A binder for this site on the SGNH domain-containing protein of Legionella parisiensis has to cover a mostly helical surface crowded with charged and polar side chains. Burying such groups strips them of water, a cost repaid only if they find suitable partners, and there is little exposed hydrocarbon to pack against. All structures and binding outcomes here are computational predictions, not experimental measurements.

Target sequence: MLVIALVGFYCKSKEGFLNRPFWKNFNEVNAQFVGPAWQYTKNDLCLKRYPFDEAKDYQWWFCMINKSKKPTVILLGNSFANQLYPGLLHNKLFSNETILSIGTCDAAKVGTTPLVDMPADPAFPCAGDRPLHQEKFINNIIKQNVGSLKYAIIAGLYGASEEYLARLKSRIDFLEKNHIKVIVFYLILFLIKKMLKAV

Starting binder, a 119-residue nanobody: QVQLAETGGGLVQPGGARTLSCAASESNIGRYDLGWYRQAPGKPRELVAEIQDDGILFYGDSLKGRFTISRDNAANTVNLQMNNLAPEDTALYYCNAENFPKGRYYSYWGQGTQVTVSS

In silico complex, binder last:
């Protein structure tokens, strides 16, 4: 505890110490998914199988599936979650899996995406009550596929408020009721910030 | 909080039919997604059928069109009509009510009713 607190204080006092070397490592990992990864946002198979009329008015929408079979893995969350999709496709552990990446908002959404406030513009997928509409749509996809879905990956998580964690727990409880194992990924900067604040 | 009570279970011969009924203690079940689940010995509980508050229907893959779910919101009941029953349909059948008010998930279960299909 004391060593962690001292490192946290030093990093804050140096303004960007963690950001400089840490951001370089994150930027290198992120660059693997940013350039060619934007071509993995949607395909015709996913859009025809899981049509969502509201998304026709969105500036962007995520709906990718790699096989015509029923999904065995569902990938949920914001753009950080969607960037995992290409990596899952090329991982030998998932070579037999049908991977569905769907949705574009934080899976525990009660506000904006991490690091940046989203405008209230109705064309933005995560404005107003659109995240709740997407959640109902995605929950129906999960129910359609309870016999095939084995794993859910929830990624791009950043929040620590009581409301945020209660929403996340609700997502997990729903998935586990349907016998879907849940894997969660928090953004690493959030975990460091939470540790520094607790000191 | 809603309490659920299943009725209509029992012994059935192969090829037979049976209707399960689930009565709810709460008068406004119209706000819930209502469903039937089943659990055979040594197996996980699986979806049989669900009827949502807006009328959307889901059926489990293995039912082959033999089962029909319906709801009666005025009577506070959800029913499962089961036809052409086979030994593989032997299970404890549970009624479920769930909703997502303001993005929070709530799920309520009955105690279950046994359906046994014996040859």
């Amino acid at each position: 505890m004391l060593v962690i607190a001292l490192v946290g204080f030093y990093c804050k006092s140096k303004e960007g110490f963690l950001n400089r070397p840490f951001w370089k490592n994150f930027n290198e990992v992120n660059a693997q998914f940013v350039g060619p990864a934007w071509q993995y946002t949607k395909n015709d198979l996913c859009l025809k199988r899981y049509p969502f009329d509201e998304a026709k008015d969105y500036q962007w929408w995520f709906c990718m599936i790699n096989k015509s079979k029923k999904p065995t893995v569902i990938l949920l969350g914001n753009s950080f979650a969607n960037q995992l999709y290409p990596g899952l496709l090329h991982n030998k552990l998932f070579s037999n899996e049908t991977i569905l990446s769907i949705g574009t908002c934080d899976a525990a959404k009660v506000g904006t995406t991490p690091l940046v406030d989203m405008p209230a513009d109705p064309a933005f997928p995560c404005a107003g009550d659109r995240p709740l509409h997407q959640e109902k749509f995605i929950n129906n996809i999960i129910k359609q596929n309870v016999g095939s879905l084995k794993y859910a990956i929830i990624a791009g998580l950043y929040g620590a408020s009581e409301e945020y964690l209660a929403r996340l727990k609700s997502r997990i409880d729903f998935l586990e009721k349907n016998h879907i194992k849940v894997i969660v990924f928090y953004l690493i900067l959030f975990l460091i910030k939470k540790m520094l604040k607790a000191v | 909080q809603v309490q659920l009570a299943e009725t209509g279970g029992g012994l059935v011969q192969p090829g037979g039919a049976r209707t399960l009924s689930c009565a709810a203690s709460e008068s406004n079940i119209g706000r819930y997604d209502l469903g039937w689940y089943r659990q055979a010995p040594g197996k996980p509980r699986e979806l049989v059928a669900e009827i949502q508050d807006d009328g959307i229907l889901f059926y489990g893959d293995s039912l082959k069109g033999r089962f029909t779910i319906s709801r009666d919101n005025a009577a506070n009941t959800v029913n499962l009509q089961m036809n052409n029953l086979a030994p593989e349909d032997t299970a404890l059948y549970y009624c479920n009510a769930e909703n997502f008010p303001k993005g929070r998930y709530y799920s309520y279960w009955g105690q279950g009713t046994q359906v046994t299909v014996s040859s």

Numbering is sequential along each chain and follows no antibody scheme. Swapped residues always belong to the binder, and the partners they contact belong to the target. Each mutant is built from and compared with the reference, the best design up to that point.

## Mutant 1

The swaps are Ile56→Val/Gly103→Ser/Arg104→Tyr. In CDR2, Ile56 only grazes Asn140. In CDR3, Gly103 lies lightly against Leu132, Glu135, Arg167 and Ser170, while Arg104 forms a salt bridge with Glu163 and packs on Ala166.

The mutant is strongly disfavored by the calculation and yields no reliable bound pose. Tyrosine cannot keep the salt bridge, but the loss cannot be assigned to any one swap.

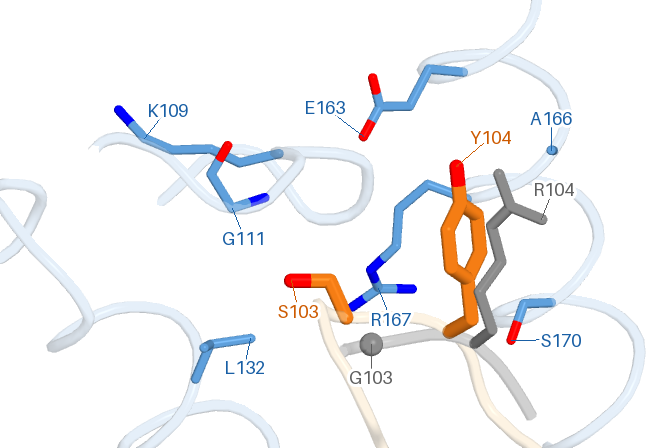
Gly103→Ser/Arg104→Tyr near target Glu163, Ala166 and Arg167, with old side chains gray, new ones orange and target residues blue. Throughout, dashed lines are the polar contacts of just the one model drawn; a bond that most other predictions lack is treated as absent in the text.

## Mutant 2

Asp53→Glu/Gly103→Asn/Tyr105→Phe again spans CDR2 and CDR3. Asp53 brushes Lys136, and Gly103 makes only light contacts. Tyr105 packs on Ser170, Asp173 and Phe174, with hydrogen bonds to Lys177 and, through the backbone, to Ser170.

Predicted binding is much weaker, and the complex cannot be modelled with confidence. Phenylalanine lacks the hydroxyl that can bond to a lysine, though the other swaps may matter as much.

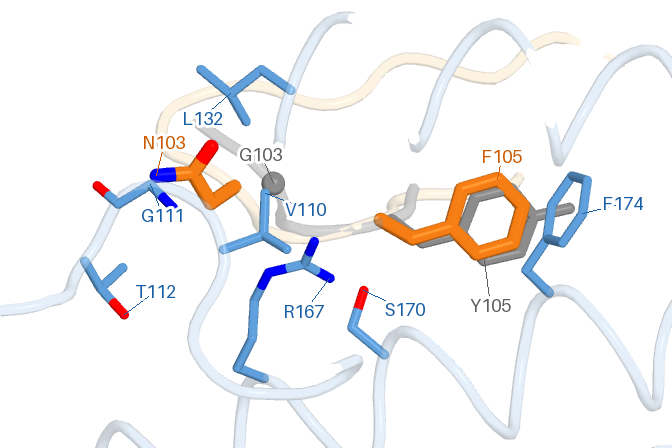
Tyr105→Phe/Gly103→Asn with target Leu132, Arg167, Ser170 and Phe174.

## Mutant 3

Phe100→Trp enlarges a CDR3 aromatic residue that rests on Asn139 and Phe174.

Predicted affinity increases, and this mutant becomes the reference. The tryptophan keeps both contacts and extends to Glu135, Ser170 and Arg171, while binder Tyr37 gains a hydrogen bond to Lys143. The broader indole ring probably fills the space between the target's helical segments more completely.

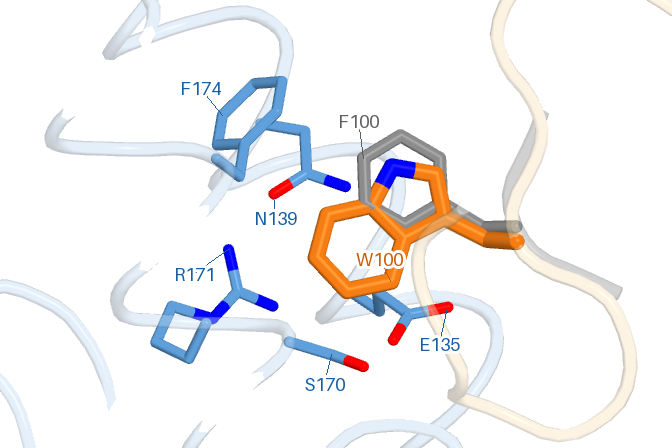
Phe100→Trp with target Glu135, Asn139, Ser170, Arg171 and Phe174.

## Mutant 4

Tyr105→Arg replaces the ring that lies across Ser170, Asp173 and Phe174 and hydrogen-bonds to Lys177.

This mutant comes out far behind in the prediction. Arginine retains the packing and the backbone bond to Ser170, but trades the bond to Lys177 for a close approach of like charges. Binder Tyr37 and Glu98 lose their links to Lys143, and binder Asp61 its salt bridge to Lys70, although binder Asp33 gains one with Lys143. In this background, the repulsion and the disturbed polar network plausibly share the cost.

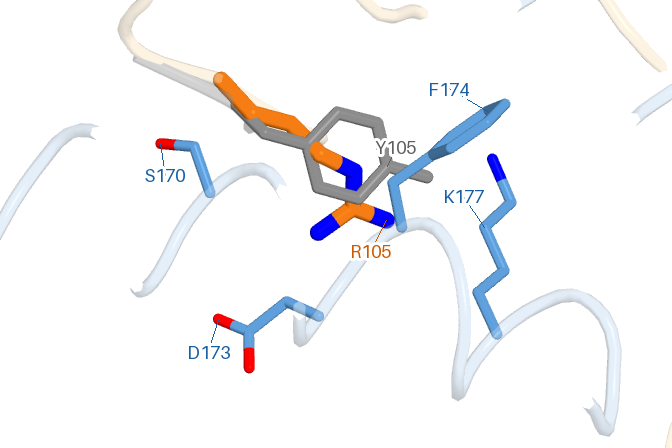
Tyr105→Arg with target Ser170, Asp173, Phe174 and Lys177.

## Mutant 5

Glu50→Met/Phe58→Arg/Tyr105→Val alters Tyr105, on the Phe174 patch, together with two CDR2 residues. Glu50 packs on Lys143 and forms a salt bridge with it, and Phe58 covers Asn140, Lys143 and Gln144.

The predicted effect is strongly negative, with no dependable pose. Removing an acid and adding a base beside Lys143 is a likely liability, as is shrinking residue 105, but these effects are not separated.

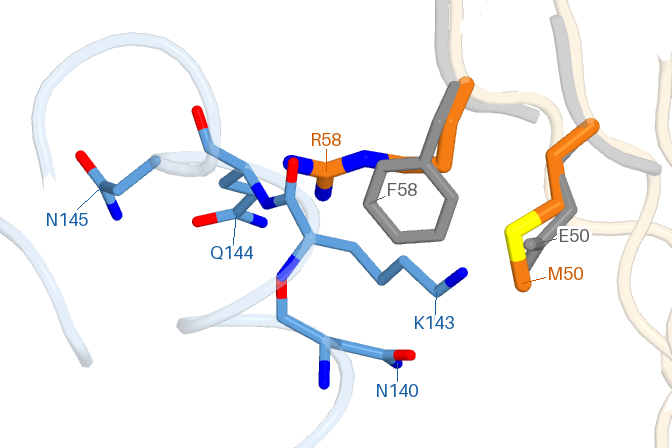
Phe58→Arg/Glu50→Met, overlaid on the reference pose, with target Asn140, Lys143 and Gln144.

## Mutant 6

Lys102→Arg exchanges one base for another at a CDR3 position that makes a backbone hydrogen bond to Arg167.

Predicted binding is essentially unchanged, and the reference stays. The arginine only skims Val110, Gly111, Thr112 and Arg167, and binder Pro44 loses its packing on His179. Either base appears acceptable here.

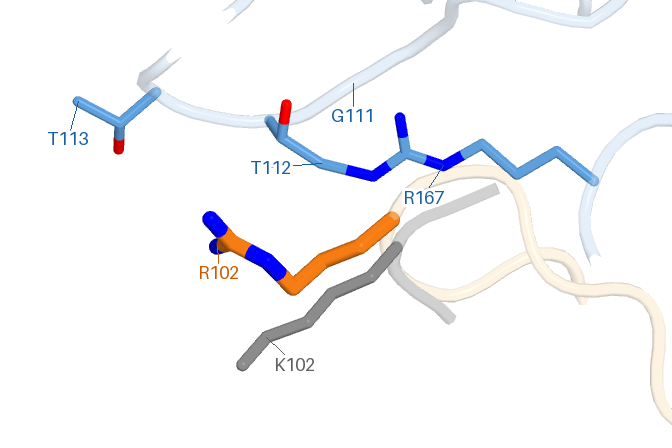
Lys102→Arg with target Gly111, Thr112, Thr113 and Arg167.

## Mutant 7

Tyr105→Trp puts a larger ring in place of the phenol that contacts Ser170, Asp173, Phe174 and Lys177.

The calculation disfavors the swap. Tryptophan packs on the same residues and keeps the backbone bond to Ser170, but makes no hydrogen bond to Lys177, and binder Tyr37 loses its bond to Lys143. The added bulk apparently does not compensate for these polar contacts.

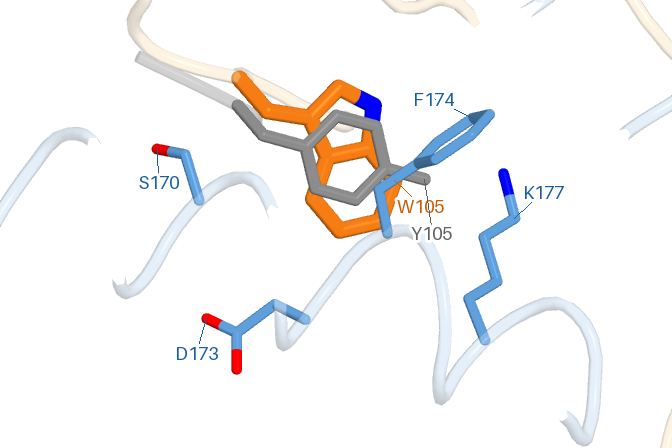
Tyr105→Trp with target Ser170, Asp173, Phe174 and Lys177.

## Mutant 8

Lys102→Trp/Gly103→Tyr/Arg104→Trp makes three consecutive CDR3 residues aromatic. In the reference, Lys102 bonds through the backbone to Arg167, Gly103 grazes Gly111, Glu135, Arg167 and Ser170, and Arg104 contacts Glu163 and Ala166.

Predicted affinity decreases sharply, and no credible binding geometry emerges. So many rings may crowd the loop, and two positive charges disappear as well, but the cause remains unresolved.

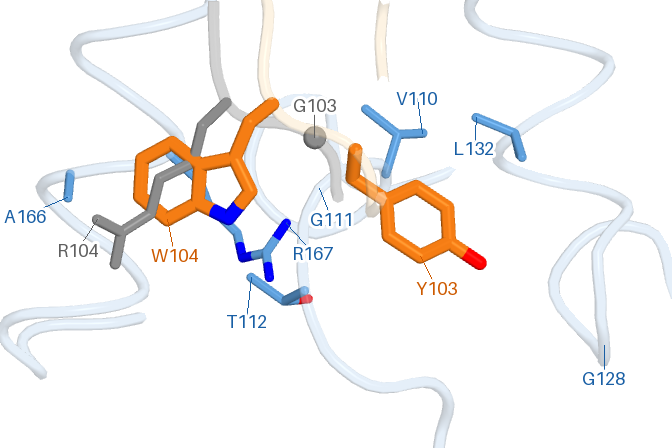
Gly103→Tyr/Arg104→Trp with target Val110, Gly111, Leu132, Ala166 and Arg167.

## Mutant 9

The next combination is Gln52→Leu/Gly103→Arg/Arg104→Met. Gln52, in CDR2, hydrogen-bonds to Lys136 and Asn140. Gly103 touches the target only lightly, and Arg104 pairs with Glu163.

The mutant draws level with the reference in the prediction and is not carried forward. Leu52 packs on Lys143, and Met104 on Ala166 and Arg167. Arg103 forms a salt bridge with Glu135, bonds to the Lys109 backbone and packs on Leu132 and Arg167, despite the latter's like charge. Elsewhere, binder Asp33 gains a salt bridge to Lys143, while binder Tyr37, Pro44 and Asp54 lose contacts with Lys143, His179 and Lys136, respectively. Gains and losses seem to cancel, so neither Gly103 nor the Glu163 salt bridge appears indispensable.

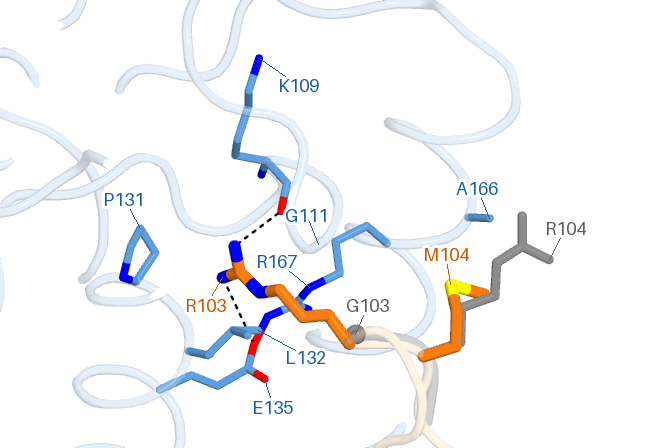
Gly103→Arg/Arg104→Met with target Lys109, Leu132, Glu135, Ala166 and Arg167.

## Mutant 10

Tyr105→Asn substitutes a short amide for the ring spanning Ser170, Asp173, Phe174 and Lys177.

Binding is predicted to be far weaker. Asparagine keeps the backbone bond and packing at Ser170 but loses the rest, and binder Tyr37 no longer bonds to Lys143. The side chain is probably too short to cover this patch.

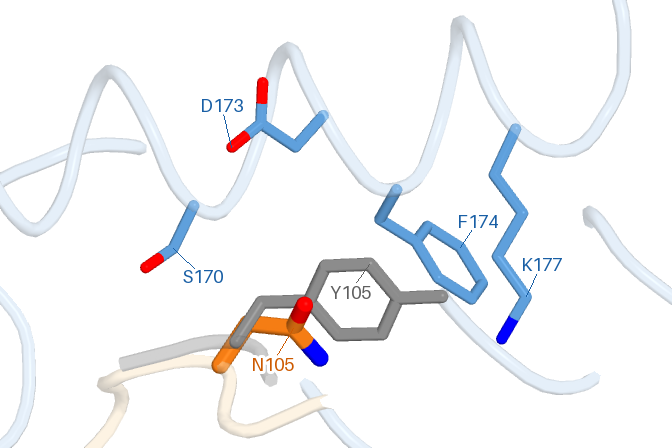
Tyr105→Asn with target Ser170, Asp173, Phe174 and Lys177.

## Mutant 11

Asp54→Phe/Arg104→Gln/Ser107→Leu replaces two charged residues and a serine. Asp54, in CDR2, forms a salt bridge with Lys136, and Arg104, in CDR3, forms one with Glu163. Ser107, also in CDR3, just reaches Lys177.

The calculation strongly disfavors this set and cannot place the binder reliably. Mutant 9 tolerates the loss of both salt bridges, so the explanation may lie partly in the new side chains, including the hydrophobic ones introduced near lysines.

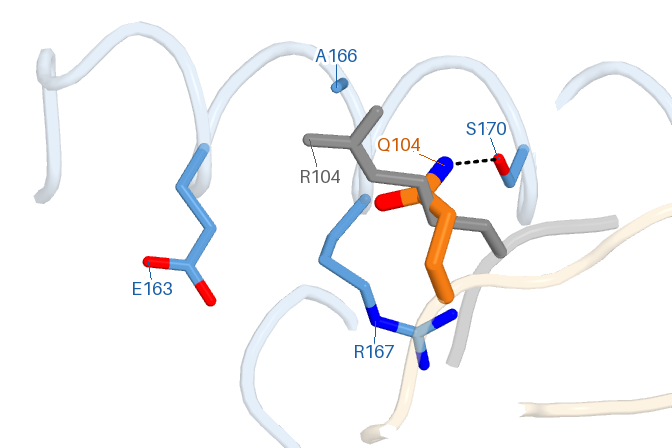
Arg104→Gln with target Glu163, Ala166, Arg167 and Ser170.

## Mutant 12

Gln52→Asn/Arg104→Tyr/Tyr105→Arg shortens the amide bonded to Lys136 and Asn140 and reverses the order of two CDR3 residues. Arg104 contacts Glu163 and Ala166, while Tyr105 covers the Phe174 patch and bonds to Lys177.

This combination comes out ahead in the prediction and becomes the reference. Asn52 only brushes Asn140 and Lys143, and Tyr104 packs on Ala166 and Arg167. Arg105 keeps the backbone bond and the packing on Ser170, Asp173 and Phe174, with its charge close to Lys177. Binder Asp33 gains a salt bridge to Lys143 as binder Tyr37 and Glu98 lose their links to it.

The contacts do not readily explain the gain, since Arg105 sits much as it does in mutant 4. One possibility is that Tyr104 restores aromatic packing and keeps the loop's net charge unchanged. No single swap can be credited, but the effect of Tyr105→Arg evidently depends on its context.

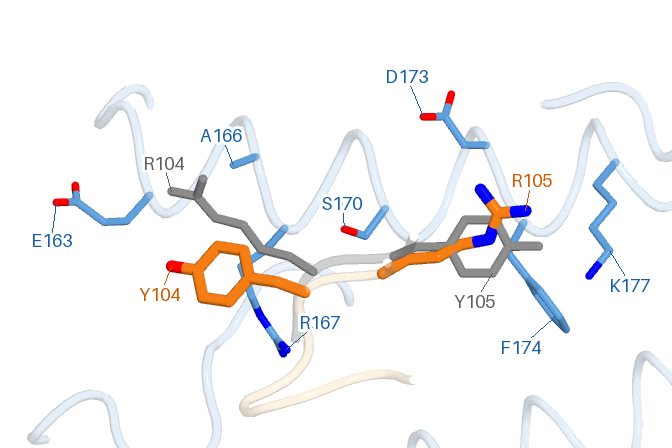
Tyr105→Arg/Arg104→Tyr with target Glu163, Ala166, Arg167, Asp173, Phe174 and Lys177.

## Mutant 13

Lys102→Gln neutralizes the residue that makes a backbone hydrogen bond to Arg167.

The predicted effect is negative. Glutamine keeps that bond, so direct contacts offer no explanation. Given the earlier tolerance of arginine, a positive charge here may help, perhaps through longer-range electrostatics.

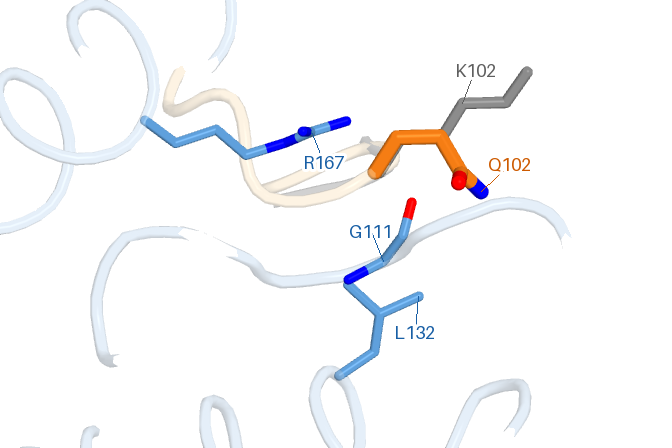
Lys102→Gln with target Gly111, Leu132 and Arg167.

## Mutant 14

Ser107→Asp introduces an acid where serine makes slight contact with Lys177.

Predicted affinity holds about steady, and the swap is not kept. Asp107 forms a salt bridge with Lys177 and binder Glu98 gains packing on Phe174, but binder Tyr37 loses its hydrogen bond to Lys177. This well-attended lysine seems merely to exchange one partner for another.

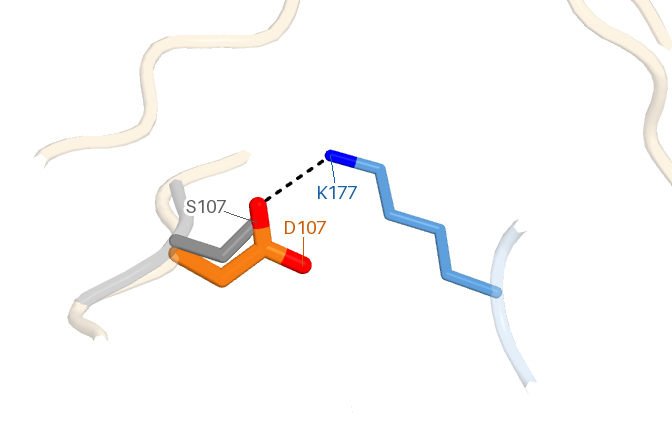
Ser107→Asp with target Lys177.

## Mutant 15

The swaps are Asp53→Asn/Gly103→Val/Arg105→Ile. In the current reference, Asp53 forms a salt bridge with Lys136 and Gly103 makes a backbone hydrogen bond to Arg171. Arg105 bonds to Ser170 and lies across it, Asp173 and Phe174.

The mutant falls far behind in the prediction, without a trustworthy pose. The lost acid could contribute, as could the β-branched side chains, which restrict the loop backbone.

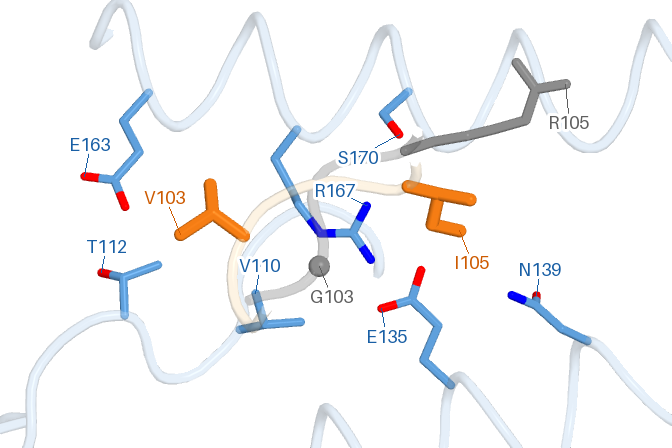
Arg105→Ile/Gly103→Val with target Glu135, Asn139, Arg167 and Ser170.

## The resulting design

The best design overall is mutant 12, which carries Gln52→Asn/Phe100→Trp/Arg104→Tyr/Tyr105→Arg. Its predicted binding is much stronger than that of the starting nanobody, and its interface is modelled with confidence.

Final sequence: QVQLAETGGGLVQPGGARTLSCAASESNIGRYDLGWYRQAPGKPRELVAEINDDGILFYGDSLKGRFTISRDNAANTVNLQMNNLAPEDTALYYCNAENWPKGYRYSYWGQGTQVTVSS

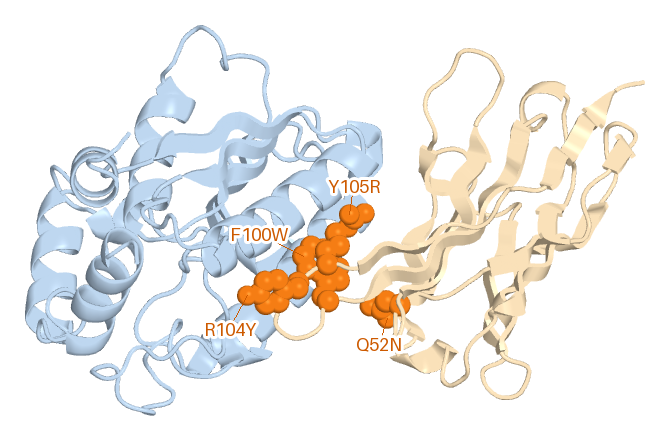
The whole final complex, with the target pale blue, the binder pale orange and side chains that differ from the start as orange spheres.

## What the predictions favor

The modelled interface pairs target lysines with binder acids: Lys136 with Asp53 and Asp54, Lys143 with Asp33 and Glu50, and Lys177 with Glu98. Binder Tyr37, Asn96 and Trp109 also surround Lys177, where a further acid brings no net gain. Binder Phe58 covers Asn140, Lys143 and Gln144, and framework residues Pro44 and Arg45 meet His179.

In CDR3, the predictions favor tryptophan at position 100, against target Glu135, Ser170, Arg171 and Phe174, which is the only gain traced to a single swap. They prefer a base at 102 and a side chain at 105 long enough to reach Asp173 and Phe174. Tyrosine outperforms every single replacement tested at 105, while arginine is favored there only alongside Tyr104 and Asn52. Glycine remains the safer choice at 103, although arginine is tolerated in one combination.

The changes to avoid, by these calculations, are a short side chain at 105, a neutral amide at 102 and a run of aromatics across 102–104. Every mutant that replaces Asp53, Asp54 or Glu50 is also strongly disfavored, though always with other swaps present, so these acids are best kept as a precaution.